Designing a minibinder against HPr

A binder for a small protein surface has to pay for the water it displaces: nonpolar side chains need a close fit, and buried polar groups need new partners. Here the surface belongs to an HPr family phosphocarrier protein from Bacillaceae, and the binder is a helical miniprotein of 71 residues.

Target sequence: MIEKKVTVLLKHGLQARAGSKFVEKASAFNSDINIIKNGRLVVGKSIMGVMTLAVRQGEEIYLTADGTDEQNAIVALETFLLNKE

Starting binder: QSEAALLKGSGYKKLAARFVRDLRREGIRGQEVHNRVNPLVFRAVPLAESDEILNRFAAELMRLATEYMNQ

Predicted complex (target, then binder):
Amino acid sequence: MIEKKVTVLLKHGLQARAGSKFVEKASAFNSDINIIKNGRLVVGKSIMGVMTLAVRQGEEIYLTADGTDEQNAIVALETFLLNKE
Amino acid sequence: QSEAALLKGSGYKKLAARFVRDLRREGIRGQEVHNRVNPLVFRAVPLAESDEILNRFAAELMRLATEYMNQ
């Protein structure tokens, strides 16, 4: 399992469109993916989970990946979260 | 009316209600409601007129789905 602290730089945070893209990317990996904000853990492959965190630009989260492709998942998802688009 | 047409103005509410109604008619309950919401949101992504409409659609769908799950 890898856990990594990420400051989200997406211009509008993890709103529905960005949230849906994150979930789509996360779903491509075998690893279990979770996002943790302020002690709340949600499943990264669930649009309902991701939306309930209401992550805004500039907020810190923990991204976790646990599985055979966990390193690739962390790299890809962190890269997505650090995109100012 | 098509899904693309409903993803303009306030039509997104009608579309969200239709999806939850269909889940209810199929007998989808509990955790499976969560499993069905993701593909509905993904289906709306290329059809929505704007990011704002997509955000409102996803929020409304999540609200109705959560309400249904609590019944």

All structures and outcomes described here are computed predictions, not experimental measurements. Each variant is one mutation away from the reference, the best design so far. The first reference is the starting binder, which cannot be placed on the target with confidence.

1. With V45A, in binder helix 3, predicted binding worsens. Alanine removes two methyl groups, so lost nonpolar surface may be the cost, but neither design has a reliable pose in which to check this. Valine stays.

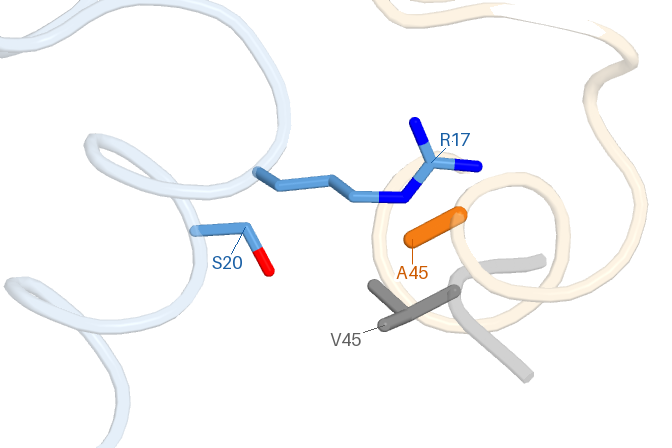
Binder mutation V45A, with the old side chain in gray, the new one in orange and target R17 and S20 in blue. Here and below, any dashes link polar atoms that lie close in one sampled model; the discussion ignores those that don't recur across predictions.

2. In the event of N55H, in helix 4, affinity is expected to decrease. A compact amide becomes a larger ring with different hydrogen-bonding geometry. Placement is uncertain before and after, so no particular contact accounts for the loss.

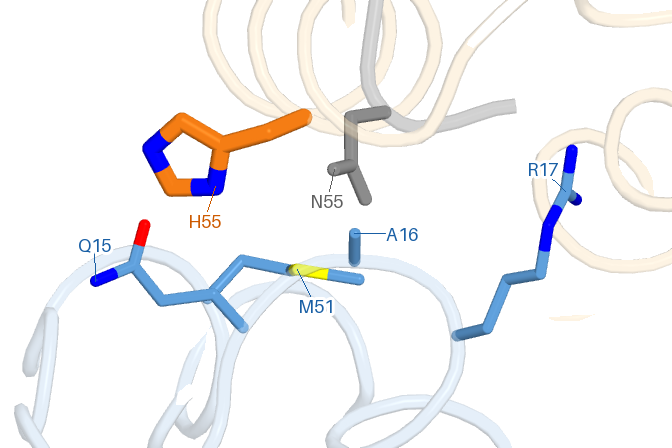
N55H with target Q15, A16, R17 and M51.

3. Assuming the binder acquires V45Y, the modelled complex is less stable, and it still lacks a dependable pose. Since both alanine and tyrosine do worse, this position may prefer a nonpolar side chain of intermediate size.

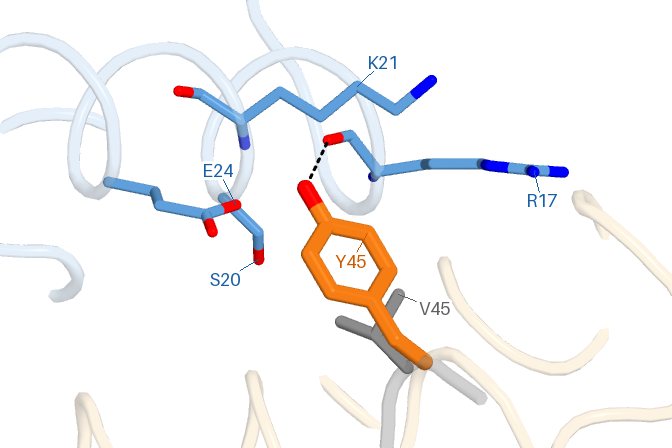
V45Y with target R17, S20, K21 and E24.

4. Set against the reference, the N38Y variant is predicted to bind more weakly. A bulky aromatic ring replaces a small amide on helix 3, but neither design docks clearly enough to show what this disturbs.

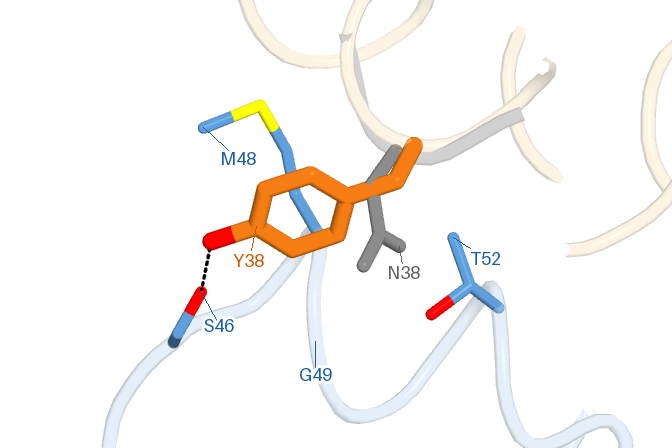
N38Y with target S46, M48, G49 and T52, the old binder laid onto the new pose.

5. For N38L, the computed consequence is poorer binding, again without a trustworthy pose. Leucine is much nearer asparagine in size but has no side-chain hydrogen bonds to offer, which suggests that losing the amide matters in both replacements.

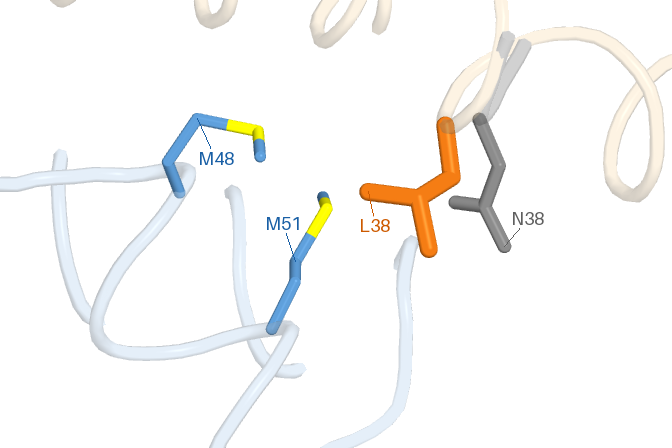
N38L with target M48 and M51, the old binder laid onto the new pose.

6. Given F42H, in helix 3, predicted affinity stays about where it was. Histidine is more polar than phenylalanine but still presents a flat, fairly bulky ring. The binding geometry remains unresolved, and the mutation is not kept.

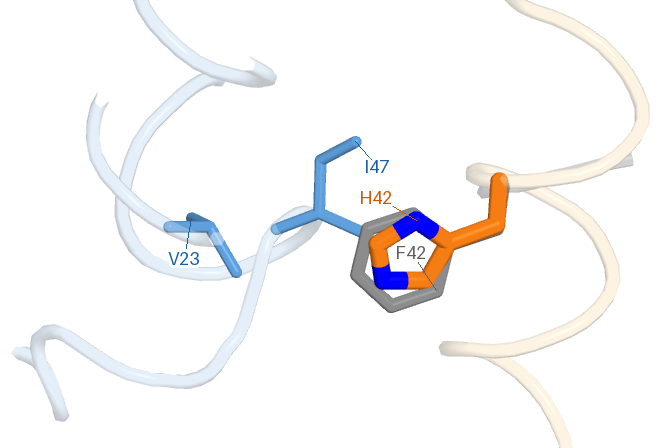
F42H with target V23 and I47, the old binder laid onto the new pose.

7. If the binder takes on A48E, the complex is expected to be less stable. This puts a negative charge in the loop between helices 3 and 4. With neither design reliably placed, the cause is unclear.

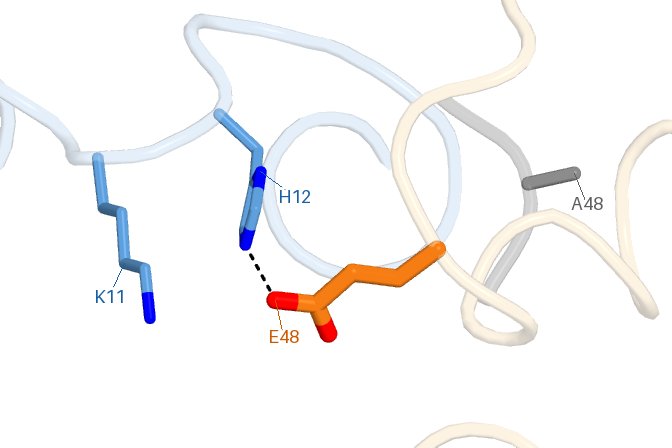
A48E with target K11 and H12, the old binder laid onto the new pose.

8. The N38Q variant and the reference are predicted to bind about equally well. The variant does, however, adopt a defined pose, in which binder Q38 hydrogen-bonds to the backbone of target K45 and I47 and rests against I47. A need for an amide would explain why glutamine is tolerated where tyrosine and leucine are not. Asparagine stays.

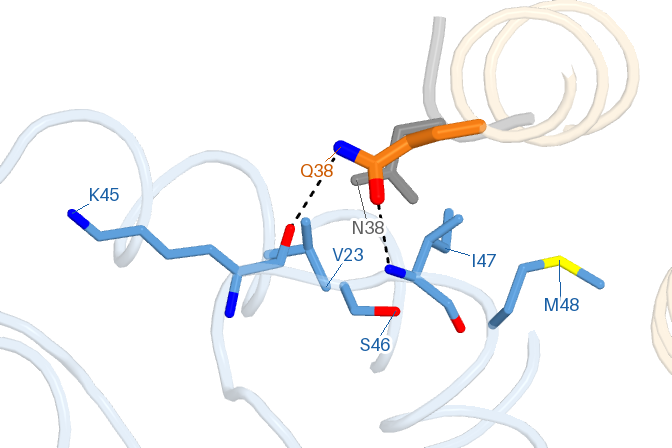
N38Q with target V23, K45, S46, I47 and M48.

9. With A58G, in helix 4, modelled binding holds. Glycine removes a methyl group and usually weakens a helix, yet no clear penalty appears. Neither design has a settled pose, and alanine is retained.

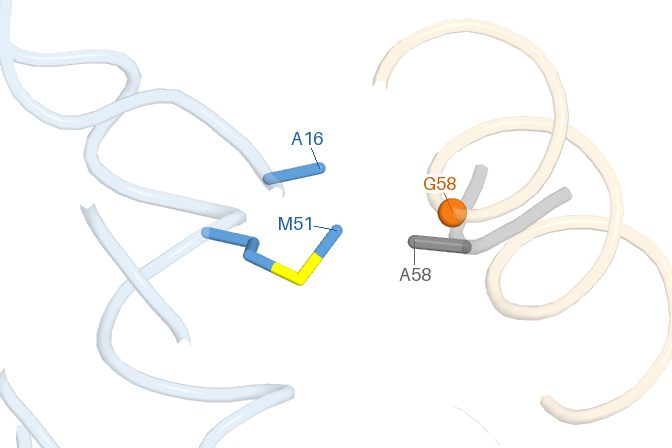
A58G with target A16 and M51.

10. Following A44M, in helix 3, affinity is expected to change little. The longer, flexible side chain brings no convincing placement on the target, so the starting binder remains the reference.

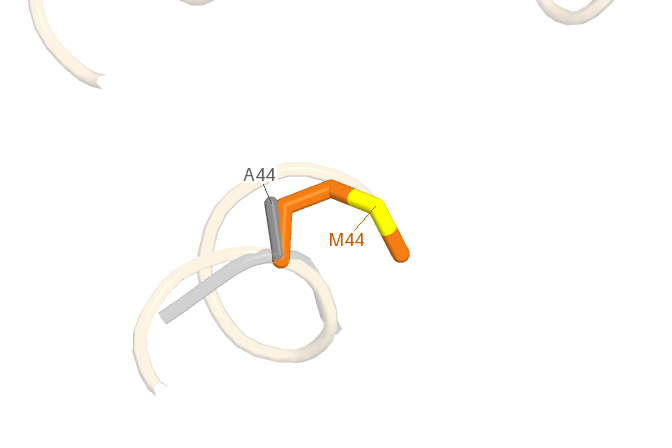
A44M, with no target residue close enough to be drawn.

11. Once the binder acquires P39A, the predicted complex is more stable. A defined pose emerges, although A39 makes no consistent contact with the target. The benefit is probably indirect: proline lacks the backbone NH needed for helical hydrogen bonding, and alanine may let helix 3 present its other side chains more regularly. This variant becomes the reference.

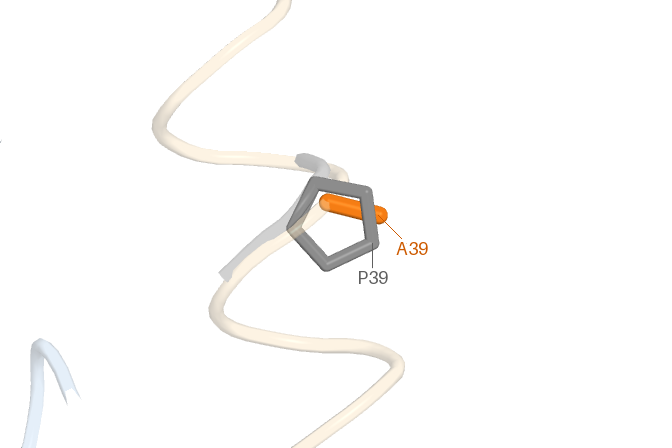
P39A, with no target residue close enough to be drawn.

12. Compared with this new reference, the L54Y variant has weaker predicted binding. Binder L54, on helix 4, lies against target A16 and R17, and with tyrosine the pose becomes uncertain again. Leucine plausibly suits the alanine methyl and the aliphatic stem of arginine better than a long, rigid ring does. L54 stays.

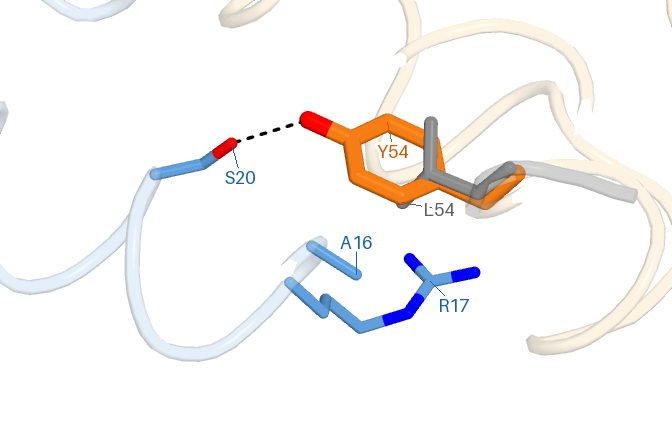
L54Y with target A16, R17 and S20.

13. For I28A, in a binder loop, computed binding is essentially unchanged. Neither side chain engages the target steadily, which fits a position outside the interface. The mutation is not carried forward.

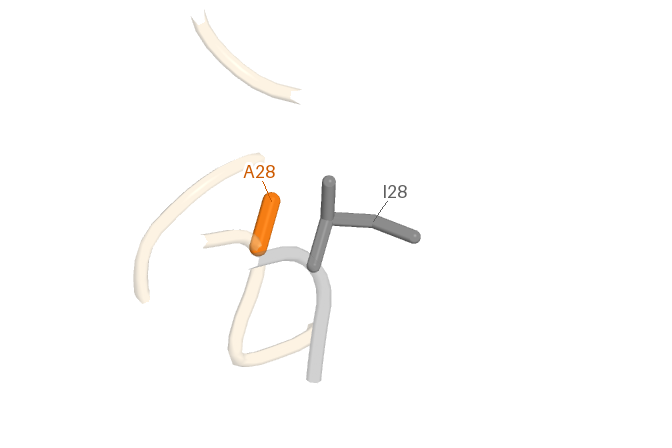
I28A, with no target residue close enough to be drawn.

14. In the event of H34D, in helix 3, predicted affinity rises sharply. Histidine only grazes target S46 and M48, whereas aspartate sits against S46 and hydrogen-bonds to it. Binder F42 also gains contact with target I47. S46 lies just before a target helix, where a short carboxylate can accept a hydrogen bond and may benefit from the partial positive charge at the helix's N-terminal end. H34D joins P39A in the reference.

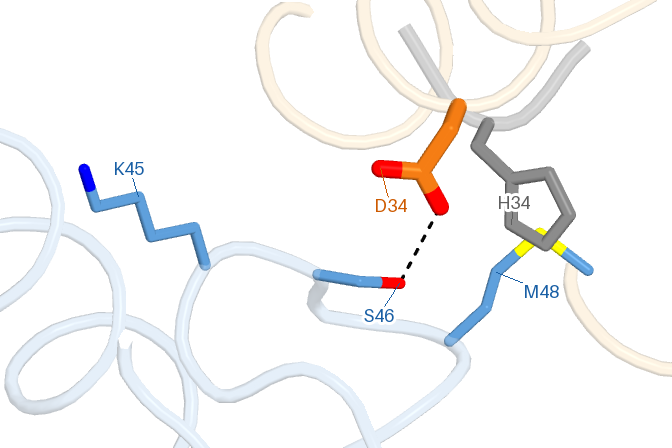
H34D with target K45, S46 and M48.

15. Assuming the binder acquires F42A, the modelled complex is far more stable. Phenylalanine lies against target S20, V23, E24 and I47, while alanine merely brushes S20 and E24. Packing is also lost between binder N38 and target I47, and between binder A65 and target M48, so the contacts alone do not explain the gain. Perhaps the ring crowds the interface or shields target E24 from water. Histidine's neutral result would fit a problem of bulk, though it comes from an earlier background. F42A enters the reference.

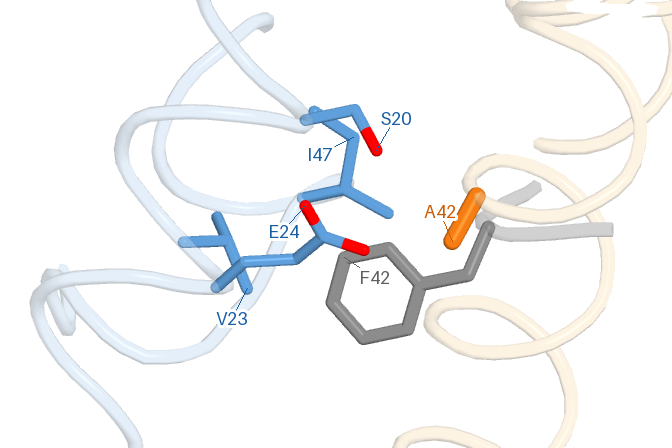
F42A with target S20, V23, E24 and I47.

16. Against that reference, the D34L variant is predicted to bind far more weakly. Binder D34 hydrogen-bonds to target S46 and contacts both S46 and M48, and with leucine there is no longer a reliable pose. Leucine branches much like aspartate but lacks its charge and acceptor oxygens, so the polar interaction appears to anchor the binder. D34 stays.

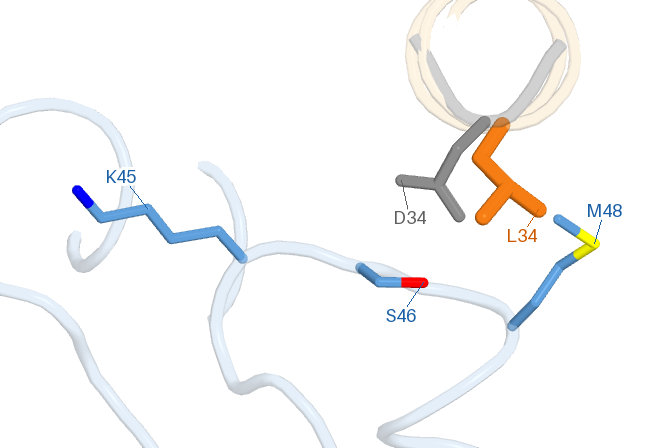
D34L with target K45, S46 and M48, the variant laid onto the earlier design's pose.

The best design is variant 15, which carries H34D, P39A and F42A, all in helix 3. It is predicted to bind far better than the starting binder, with a confidently modelled interface.

Final binder: QSEAALLKGSGYKKLAARFVRDLRREGIRGQEVDNRVNALVARAVPLAESDEILNRFAAELMRLATEYMNQ

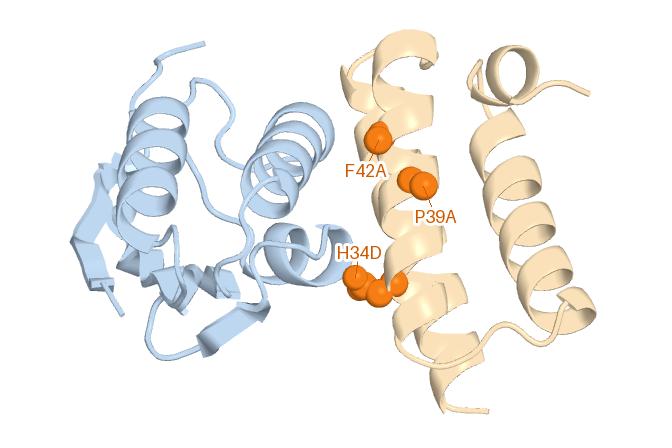
The final complex, with the target in pale blue, the binder in pale orange and the side chains changed by H34D, P39A and F42A as orange spheres.

The predictions favor a binder that pairs polar anchors with a nonpolar face spread over two helices. On helix 3, they favor aspartate at 34 to hydrogen-bond with target S46, and an amide at 38 to meet the backbone of target K45 and I47. On helix 4, binder N55 hydrogen-bonds to target Q15 and the backbone of A16, while binder D51 forms a salt bridge with target R17.

Around these anchors, the modelled packing comes from nonaromatic side chains. Binder V45 and L54 lie against target R17, with L54 also reaching target A16, and binder V41 meets target I47. Target M48 is covered by binder V37, M62 and M69, and target M51 by binder A58 and M62. The roles of binder positions 37, 41, 51, 62 and 69 rest on the final model alone, since no variant tests them.

The predictions also favor alanine over proline at binder position 39 and over phenylalanine at 42, even though that ring touches more of the target. They argue against leucine or histidine at 34, leucine or tyrosine at 38, and tyrosine at 54. In the poorly placed starting binder, they also disfavor alanine or tyrosine at 45, glutamate at 48 and histidine at 55.